Reading the interface between a minibinder and an Agromyces ABM domain protein

How does a small helical protein hold on to a surface that is partly oily and partly charged? The site on this ABM domain-containing protein from Agromyces mixes methionine, leucine and phenylalanine with glutamates, arginines and exposed backbone. Covering the nonpolar groups releases water, but any polar group buried along with them needs a new partner. All structures and binding changes here are computational predictions, not laboratory observations.

The target sequence: MRRIGDCRTARDRRSLWAAPPSAPISSTRKWCDMAIKVIIEMKAQPGRRDELRRLLDDLVATRGRGRRGFLGSTRYEVLDDPDLLVEIADWDSVEARMEHLEDAMATNAFGPLAELMAEPFRVTVVSPLE

The starting binder, 89 residues long: MDFLKVLLGIILVVRARMFGSDPEDSSKNEAKARSIAEENGAEEEFERFMRDLDGLDPESPSYYDALFNAAVRFLQRVRRKLRRRRRRR

The two are predicted to dock like this:
């Protein structure tokens, strides 16, 4: 069951729960290595946007700062929607961000996020127009 | 409902999709996660979660986000179900 176009092609025959990430193999789509911005739109439960923002701040402080390829992020309020929060993050590559998401899946952040969010989030991965 | 067990089962399924696990191991992990969801009254939500996963494009640069989001959606459905049962008239 191999995914075509996956930035990762290393065979990870070990098991279980904690296979360490292999170095990526570069037979990849051209976007895997380019710098990107990630635009994440999150709608909080009514009145809980500040709680959501603080949870995300904690996650960045513990998981994102110093992560390989993470260049920083900024969070925005949406002026006509008090429950909506937008984050724009800069990453060196899609691959670096994929590694971050793999690590995030090893935490129990799902529960708190699902509690604070009113609906699933929306993600747009973009690169600059030349 | 043992929410932690259900969550761990979902996480195992998502990670198997991320790492491209062997088909037999993936099938076994999915069956285990399904059984846990059934034991905890969340079988319908689990089947929808699996349909959500199966509909995703593995070649998308946001594929991992979509996997994560499917897990979030699952948990939100389960929590709404539990809240309805506690407040049922």
């Amino acid at each position: 069951m191999r995914r075509i176009g996956d930035c990762r092609t290393a065979r990870d025959r070990r098991s279980l729960w904690a296979a360490p990430p292999s170095a990526p193999i570069s037979s990849t789509r051209k976007w895997c290595d380019m710098a990107i911005k990630v635009i994440i739109e999150m709608k909080a439960q009514p009145g809980r946007r500040d709680e959501l923002r603080r949870l995300l701040d904690d996650l960045v402080a513990t998981r994102g700062r110093g992560r390989r390829g993470f260049l920083g992020s900024t969070r925005y309020e949406v002026l006509d929607d008090p429950d909506l929060l937008v984050e724009i993050a800069d990453w060196d590559s899609v691959e670096a961000r994929m590694e971050h998401l793999e690590d995030a899946m090893a935490t129990n952040a799902f529960g708190p996020l699902a509690e604070l969010m009113a609906e699933p989030f929306r993600v747009t991965v973009v690169s600059p127009l030349e | 409902m043992d929410f932690l067990k259900v969550l761990l089962g979902i996480i195992l399924v998502v990670r198997a999709r991320m790492f491209g696990s062997d088909p037999e191991d993936s099938s076994k992990n999915e069956a285990k996660a399904r059984s846990i969801a059934e034991e905890n009254g969340a079988e319908e939500e689990f089947e929808r979660f699996m349909r959500d996963l199966d509909g995703l494009d593995p070649e998308s640069p946001s594929y991992y986000d979509a996997l994560f989001n499917a897990a979030v959606r699952f948990l939100q459905r389960v929590r709404r179900k539990l809240r309805r049962r506690r407040r049922r008239r």

The binder meets the target through helix 1, helix 4 and the loop leading into helix 4. All mutations are in the binder, and each mutant is compared with the parent sequence, the best design up to that point.

Does Y64R/V72T confer improved recognition of the target? No, predicted recognition worsens. In helix 4, Y64 lies against target M98, L101 and E102 and hydrogen-bonds to E102, while V72 touches target F110, A114 and M117. The mutant cannot be placed reliably. Both mutations bring polar groups to largely nonpolar surfaces, a plausible cost, but their effects cannot be separated.

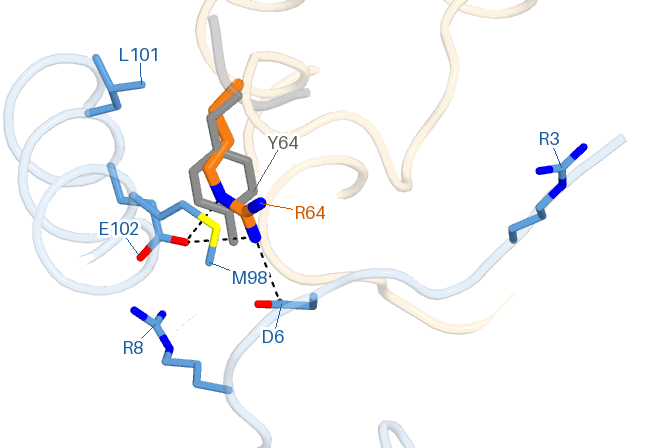
Y64R near target M98, L101 and E102, with the old side chain gray, the new one orange and target residues blue. The close-ups each come from a single predicted structure, whose polar contacts are dashed; the discussion ignores those that don't recur across predictions.

How does Y64W compare with the parent sequence in affinity? It is predicted to match it closely. Tryptophan covers the same target M98, L101 and E102 without the hydrogen bond, and the pose shifts so that binder M18 leaves E102. The larger ring may make up for the lost bond. The parent keeps Y64.

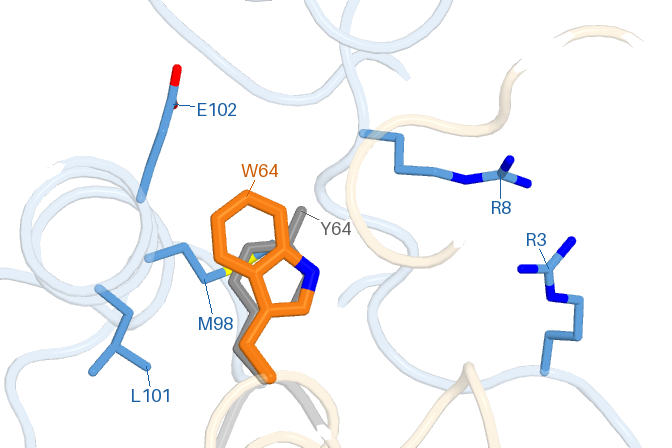
Y64W beside target M98, L101 and E102.

Is P61H tolerated without loss of affinity? No, much of the predicted affinity is lost. P61, in the loop, rests on target W31, and with histidine the model finds no convincing arrangement. A polar imidazole may suit this nonpolar spot poorly.

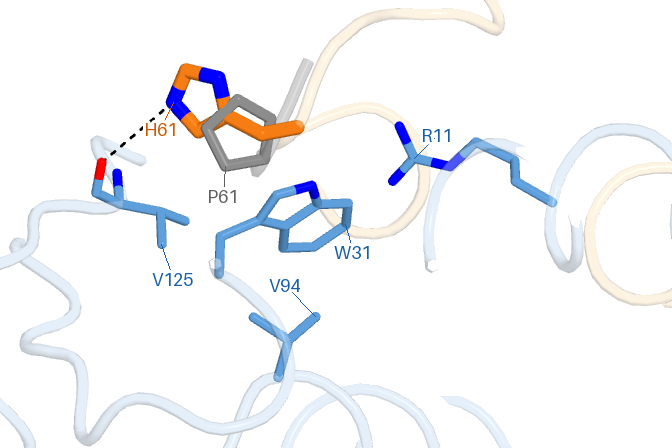
P61H with target W31, V94 and V125.

What does Q76K do to affinity? It raises it in the model. Q76, in helix 4, hydrogen-bonds to the backbone of target A114 and M117 and touches E119, whereas lysine only grazes target A118. As the pose shifts, binder D65 gains target F121 and binder F68 leaves target M105. These contacts do not explain the gain, though a positive charge near target E115 and E119 may help. Q76K joins the parent sequence.

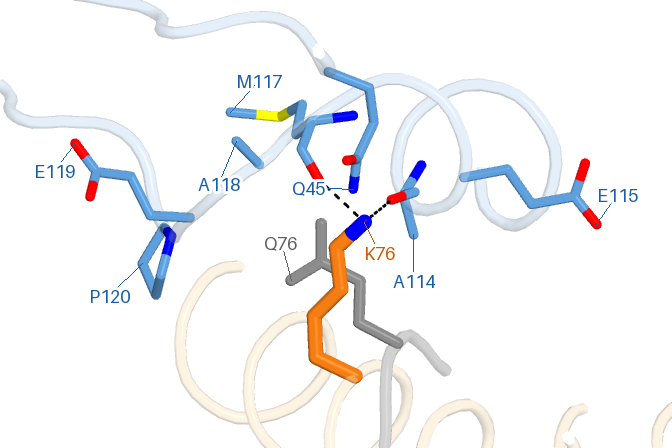
Q76K near target A114, E115, M117, A118 and E119.

What happens to binding in R15D/F68I? It likely stays put. In helix 1, R15 leans on target M105, which aspartate hardly reaches. In helix 4, F68 sits against target F110, L113 and F121; isoleucine keeps both phenylalanines and trades L113 for M105. A branched hydrocarbon seems serviceable here, although the two mutations could offset each other. Neither is kept.

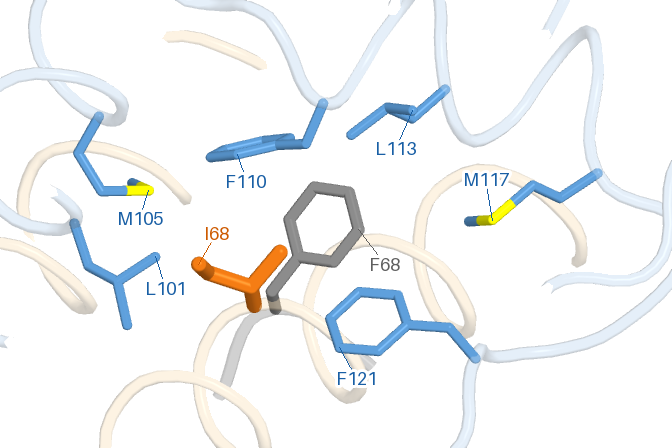
F68I among target M105, F110, L113 and F121.

What is the effect of N69I on binding? Negative, and strongly so in the prediction. N69, in helix 4, contacts target P120 and F121 and hydrogen-bonds to the F121 backbone. The mutant has no dependable pose. Isoleucine is similar in size but cannot make that bond, which suggests that the amide matters.

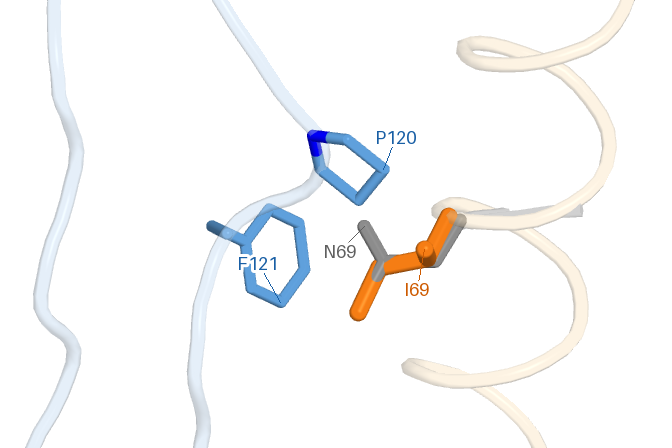
N69I, overlaid on the parent pose, beside target P120 and F121.

Does D65G improve recognition of the target? No, predicted recognition worsens sharply. D65, in helix 4, forms a salt bridge with target R97 and touches F121 and V123. With glycine, the binding mode becomes uncertain. Removing the side chain removes the charge pair, and glycine may also loosen the helix.

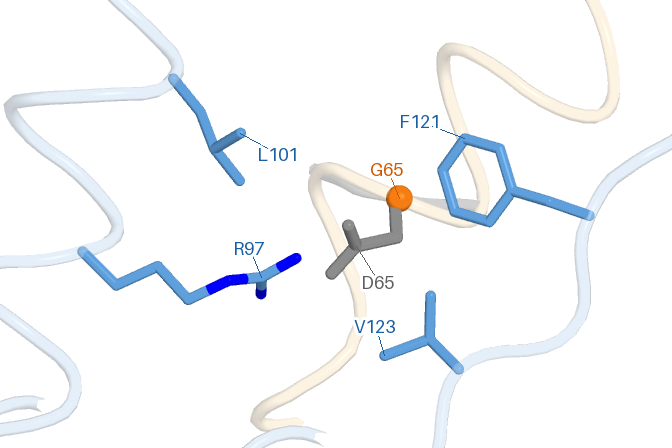
D65G, overlaid on the parent pose, near target R97, F121 and V123.

How does F68A compare with the parent sequence? Its computed affinity falls far short, and no reliable complex emerges. A methyl group probably cannot fill the space that the ring occupies among target F110, L113 and F121, as the larger isoleucine apparently can.

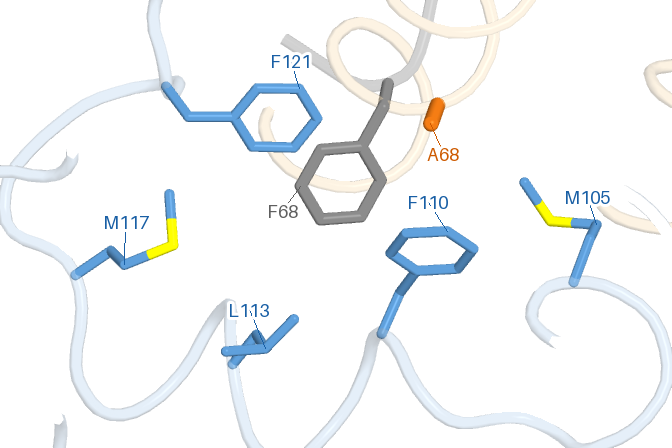
F68A facing target F110, L113 and F121.

Is R15Y tolerated without loss of affinity? No, the predicted loss is large. The flexible arginine lies against target M105, but the tyrosine mutant cannot be positioned with confidence. Since aspartate passes here alongside F68I, a bulky, rigid ring is a likelier problem than the missing positive charge.

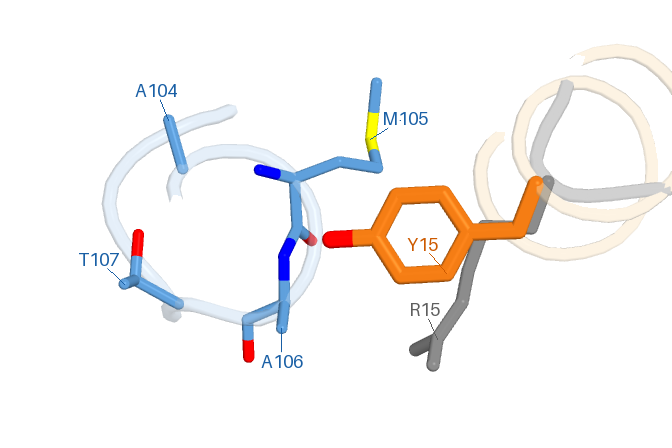
R15Y, overlaid on the parent pose, near target A104, M105 and A106.

What does D65F do to affinity? It lowers the predicted value steeply, leaving no trustworthy pose. A ring might seem suited to target F121 and V123, but it cannot replace the salt bridge to R97. Phenylalanine favors helices more than glycine does, so the missing carboxylate is the simpler shared explanation.

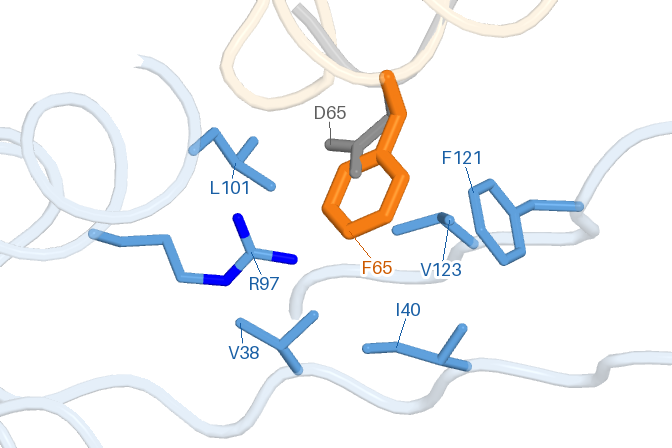
D65F among target R97, L101, F121 and V123.

What happens to binding in M18N? It likely goes up. M18, in helix 1, touches target E102 and M105, while asparagine makes no lasting contact. The binder resettles: its F3 reaches target E115, its I11 meets target N108, and its R15 leaves target M105 to hydrogen-bond with N108. Binder Y64 and A71 lose target M98 and F110, respectively. The gain may come from this repositioning. M18N is carried forward with Q76K.

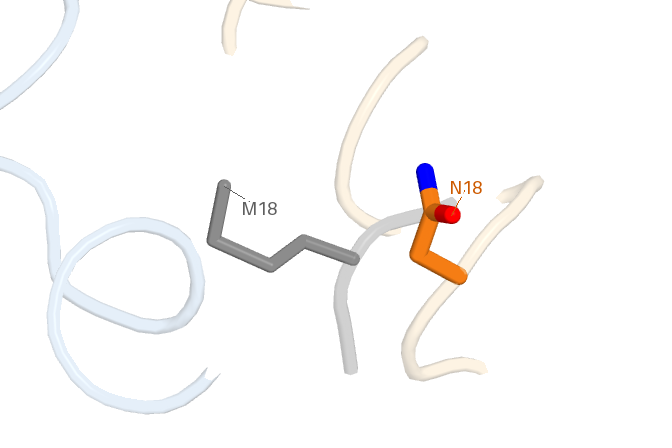
M18N, with the old binder overlaid on the new pose and no target residue close enough to draw.

What is the effect of A71F on binding? Negative, the model predicts. A71, in helix 4, only brushes target A114. Phenylalanine makes fuller contact there, but binder I11 and V14 lose target F110, and binder R79 loses target Q45. The added bulk appears to gain one contact at its neighbors' expense.

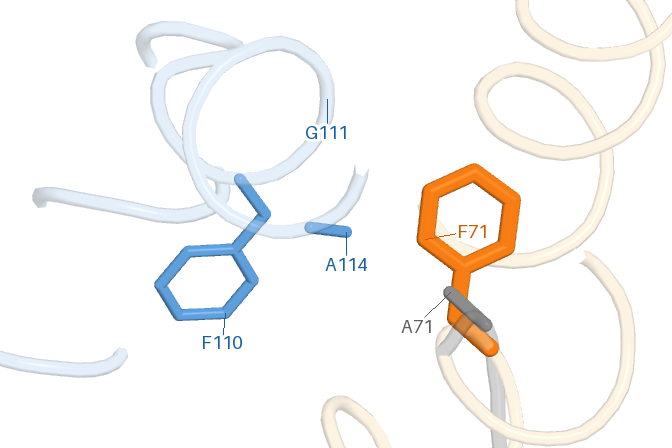
A71F beside target F110, G111 and A114.

Does Y64F improve recognition of the target? No, computed recognition declines. The ring keeps target L101, E102 and M105 and adds A10 and M98, but cannot hydrogen-bond to E102. Helix 1 also shifts, losing contacts with target M105, N108 and F110 while its I10 picks up F110. The hydroxyl probably helps, though tryptophan's result in an earlier parent suggests that a larger ring can do without that bond.

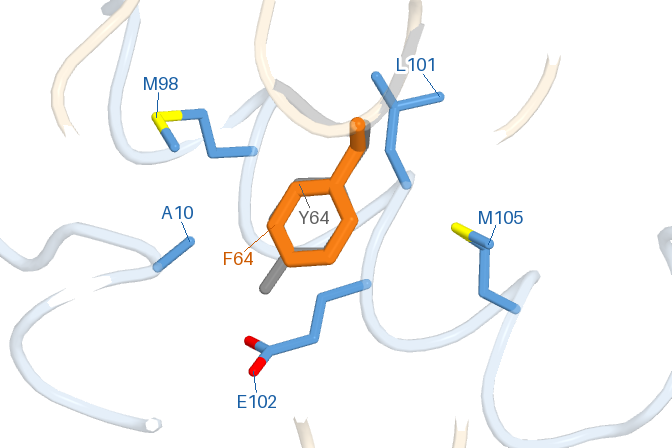
Y64F near target M98, L101, E102 and M105, with the old binder overlaid on the new pose.

How does E59R/R79V compare with the parent sequence? It is predicted to fall short. Loop position 59 touches target W17 with either side chain. R79, in helix 4, contacts target Q45 and holds E115 through a salt bridge and a backbone hydrogen bond; valine keeps none of these. Helix 1 also loses contacts with target N108 and F110. The lost charge pair is a reasonable suspect, but reversing the charge at 59 could contribute.

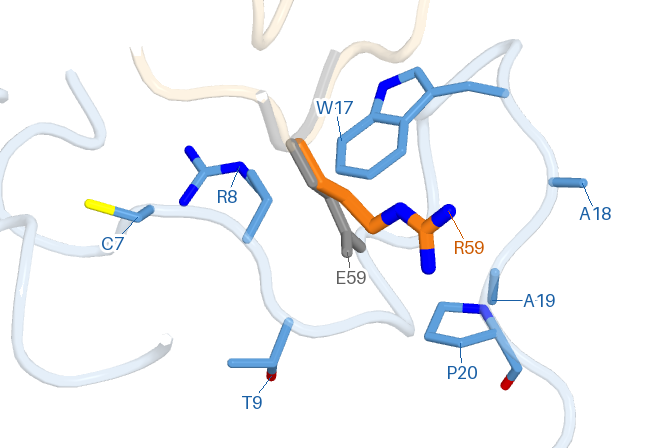
E59R near target T9 and W17, with the old binder overlaid on the new pose.

Is F68L tolerated without loss of affinity? No, predicted affinity drops. In this parent, F68 reaches target L113, A114, M117 and F121. Leucine keeps F121 and gains F110 but gives up the rest, and helix 1 contacts are lost too. Given the isoleucine result in a different background, shape and surroundings probably matter as well as size.

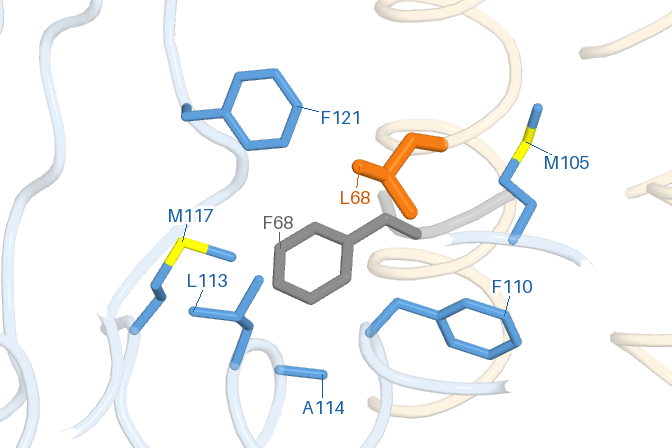
F68L among target F110, L113, A114, M117 and F121.

What does D65K do to affinity? It lowers it greatly in the model, and no credible pose remains. Lysine puts a positive charge where aspartate pairs with target R97, presumably turning attraction into repulsion. Small, aromatic and basic replacements all point to a need for the acid.

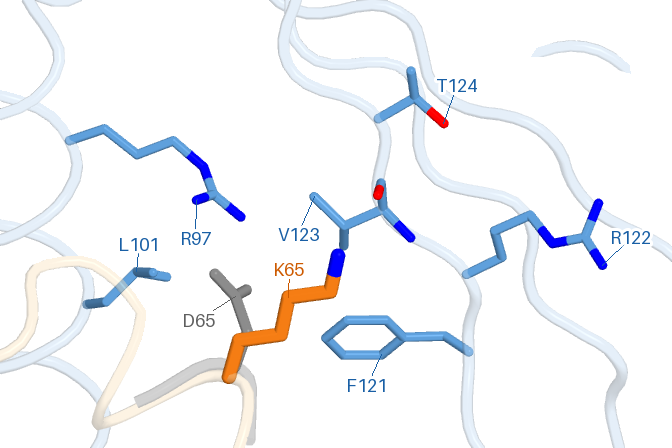
D65K, overlaid on the parent pose, near target R97, F121 and V123.

What happens to binding in V72L? It likely goes down. V72 fits against target A114, M117, E119 and P120, while leucine keeps A114 and turns to L113 and F121. Binder E59 gains a salt bridge with target R29, but helix 1 loses several contacts. The longer side chain may push the binder out of its preferred seat.

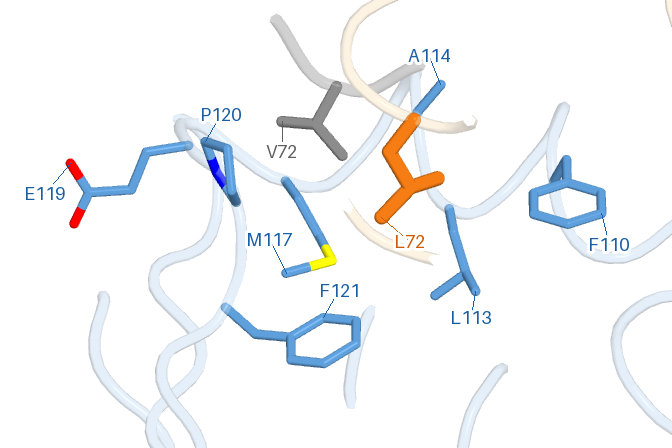
V72L among target L113, A114, M117, P120 and F121.

What is the effect of N18M/P61I on binding? Positive, by prediction. The restored methionine again touches target E102 and M105. P61 only skims target V94 and M98 in this parent, whereas isoleucine nestles against W31, V94 and V125. Binder Y64 and A71 regain target M98 and F110. The mutant differs from the earlier Q76K parent only by P61I and beats the design that displaced it, which points to isoleucine filling a nonpolar patch. Both mutations are kept.

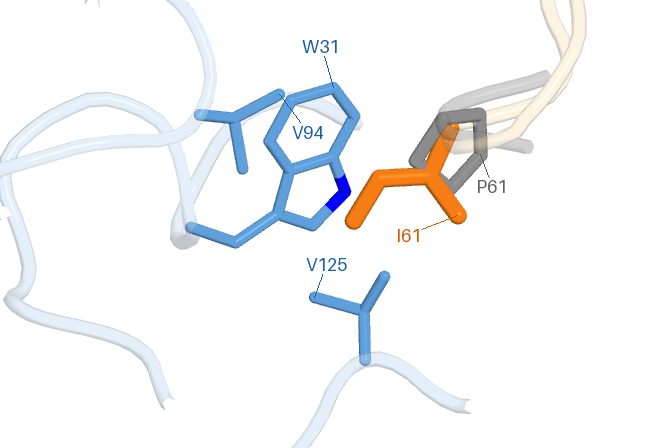
P61I with target W31, V94 and V125, the old binder overlaid on the new pose.

Does N69Y improve recognition of the target? No, predicted recognition is far poorer, and the model cannot settle on a pose. Tyrosine can hydrogen-bond, but its hydroxyl probably lies too far out to replace asparagine's link to the backbone of target F121. As with isoleucine, the short amide seems to be what is missing.

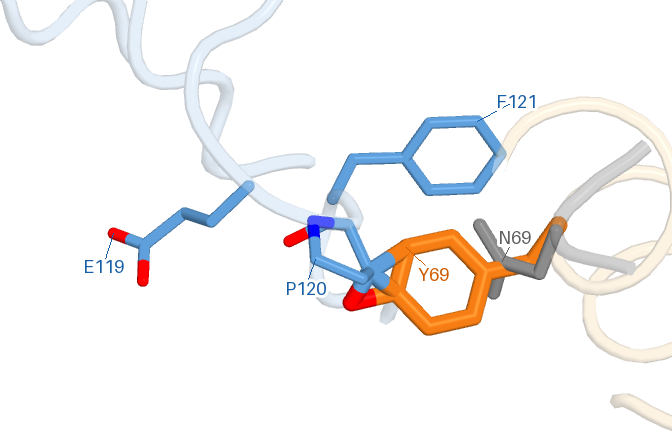
N69Y beside target E119, P120 and F121.

The best design overall is P61I/Q76K, with M18 back in place. It has a confidently modelled interface and is predicted to bind far better than the starting binder.

Its sequence: MDFLKVLLGIILVVRARMFGSDPEDSSKNEAKARSIAEENGAEEEFERFMRDLDGLDPESISYYDALFNAAVRFLKRVRRKLRRRRRRR

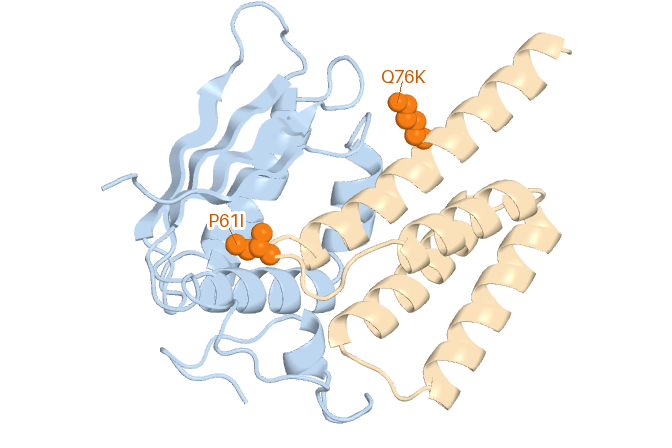
The final complex, with the target pale blue, the binder pale orange and side chains that differ from the start shown as orange spheres.

The predictions favor an interface carried by binder helix 4, with two polar anchors: the acid D65 against target R97, and the short amide N69 on the target F121 backbone. Around them they favor a large hydrophobe at 68, preferably phenylalanine, for the target surface from F110 to F121; tyrosine or tryptophan at 64 over target L101 and E102; and compact residues at 71 and 72. In the loop, isoleucine at 61 suits target W31, V94 and V125. Lysine is preferred to glutamine at 76, and R79 is probably worth keeping for target E115. Helix 1 adds nonpolar cover for target M105 and F110, though M18 appears dispensable. The changes to avoid are replacing either anchor, shrinking 68, adding bulk at 71 or 72, and placing histidine at 61 or tyrosine at 15.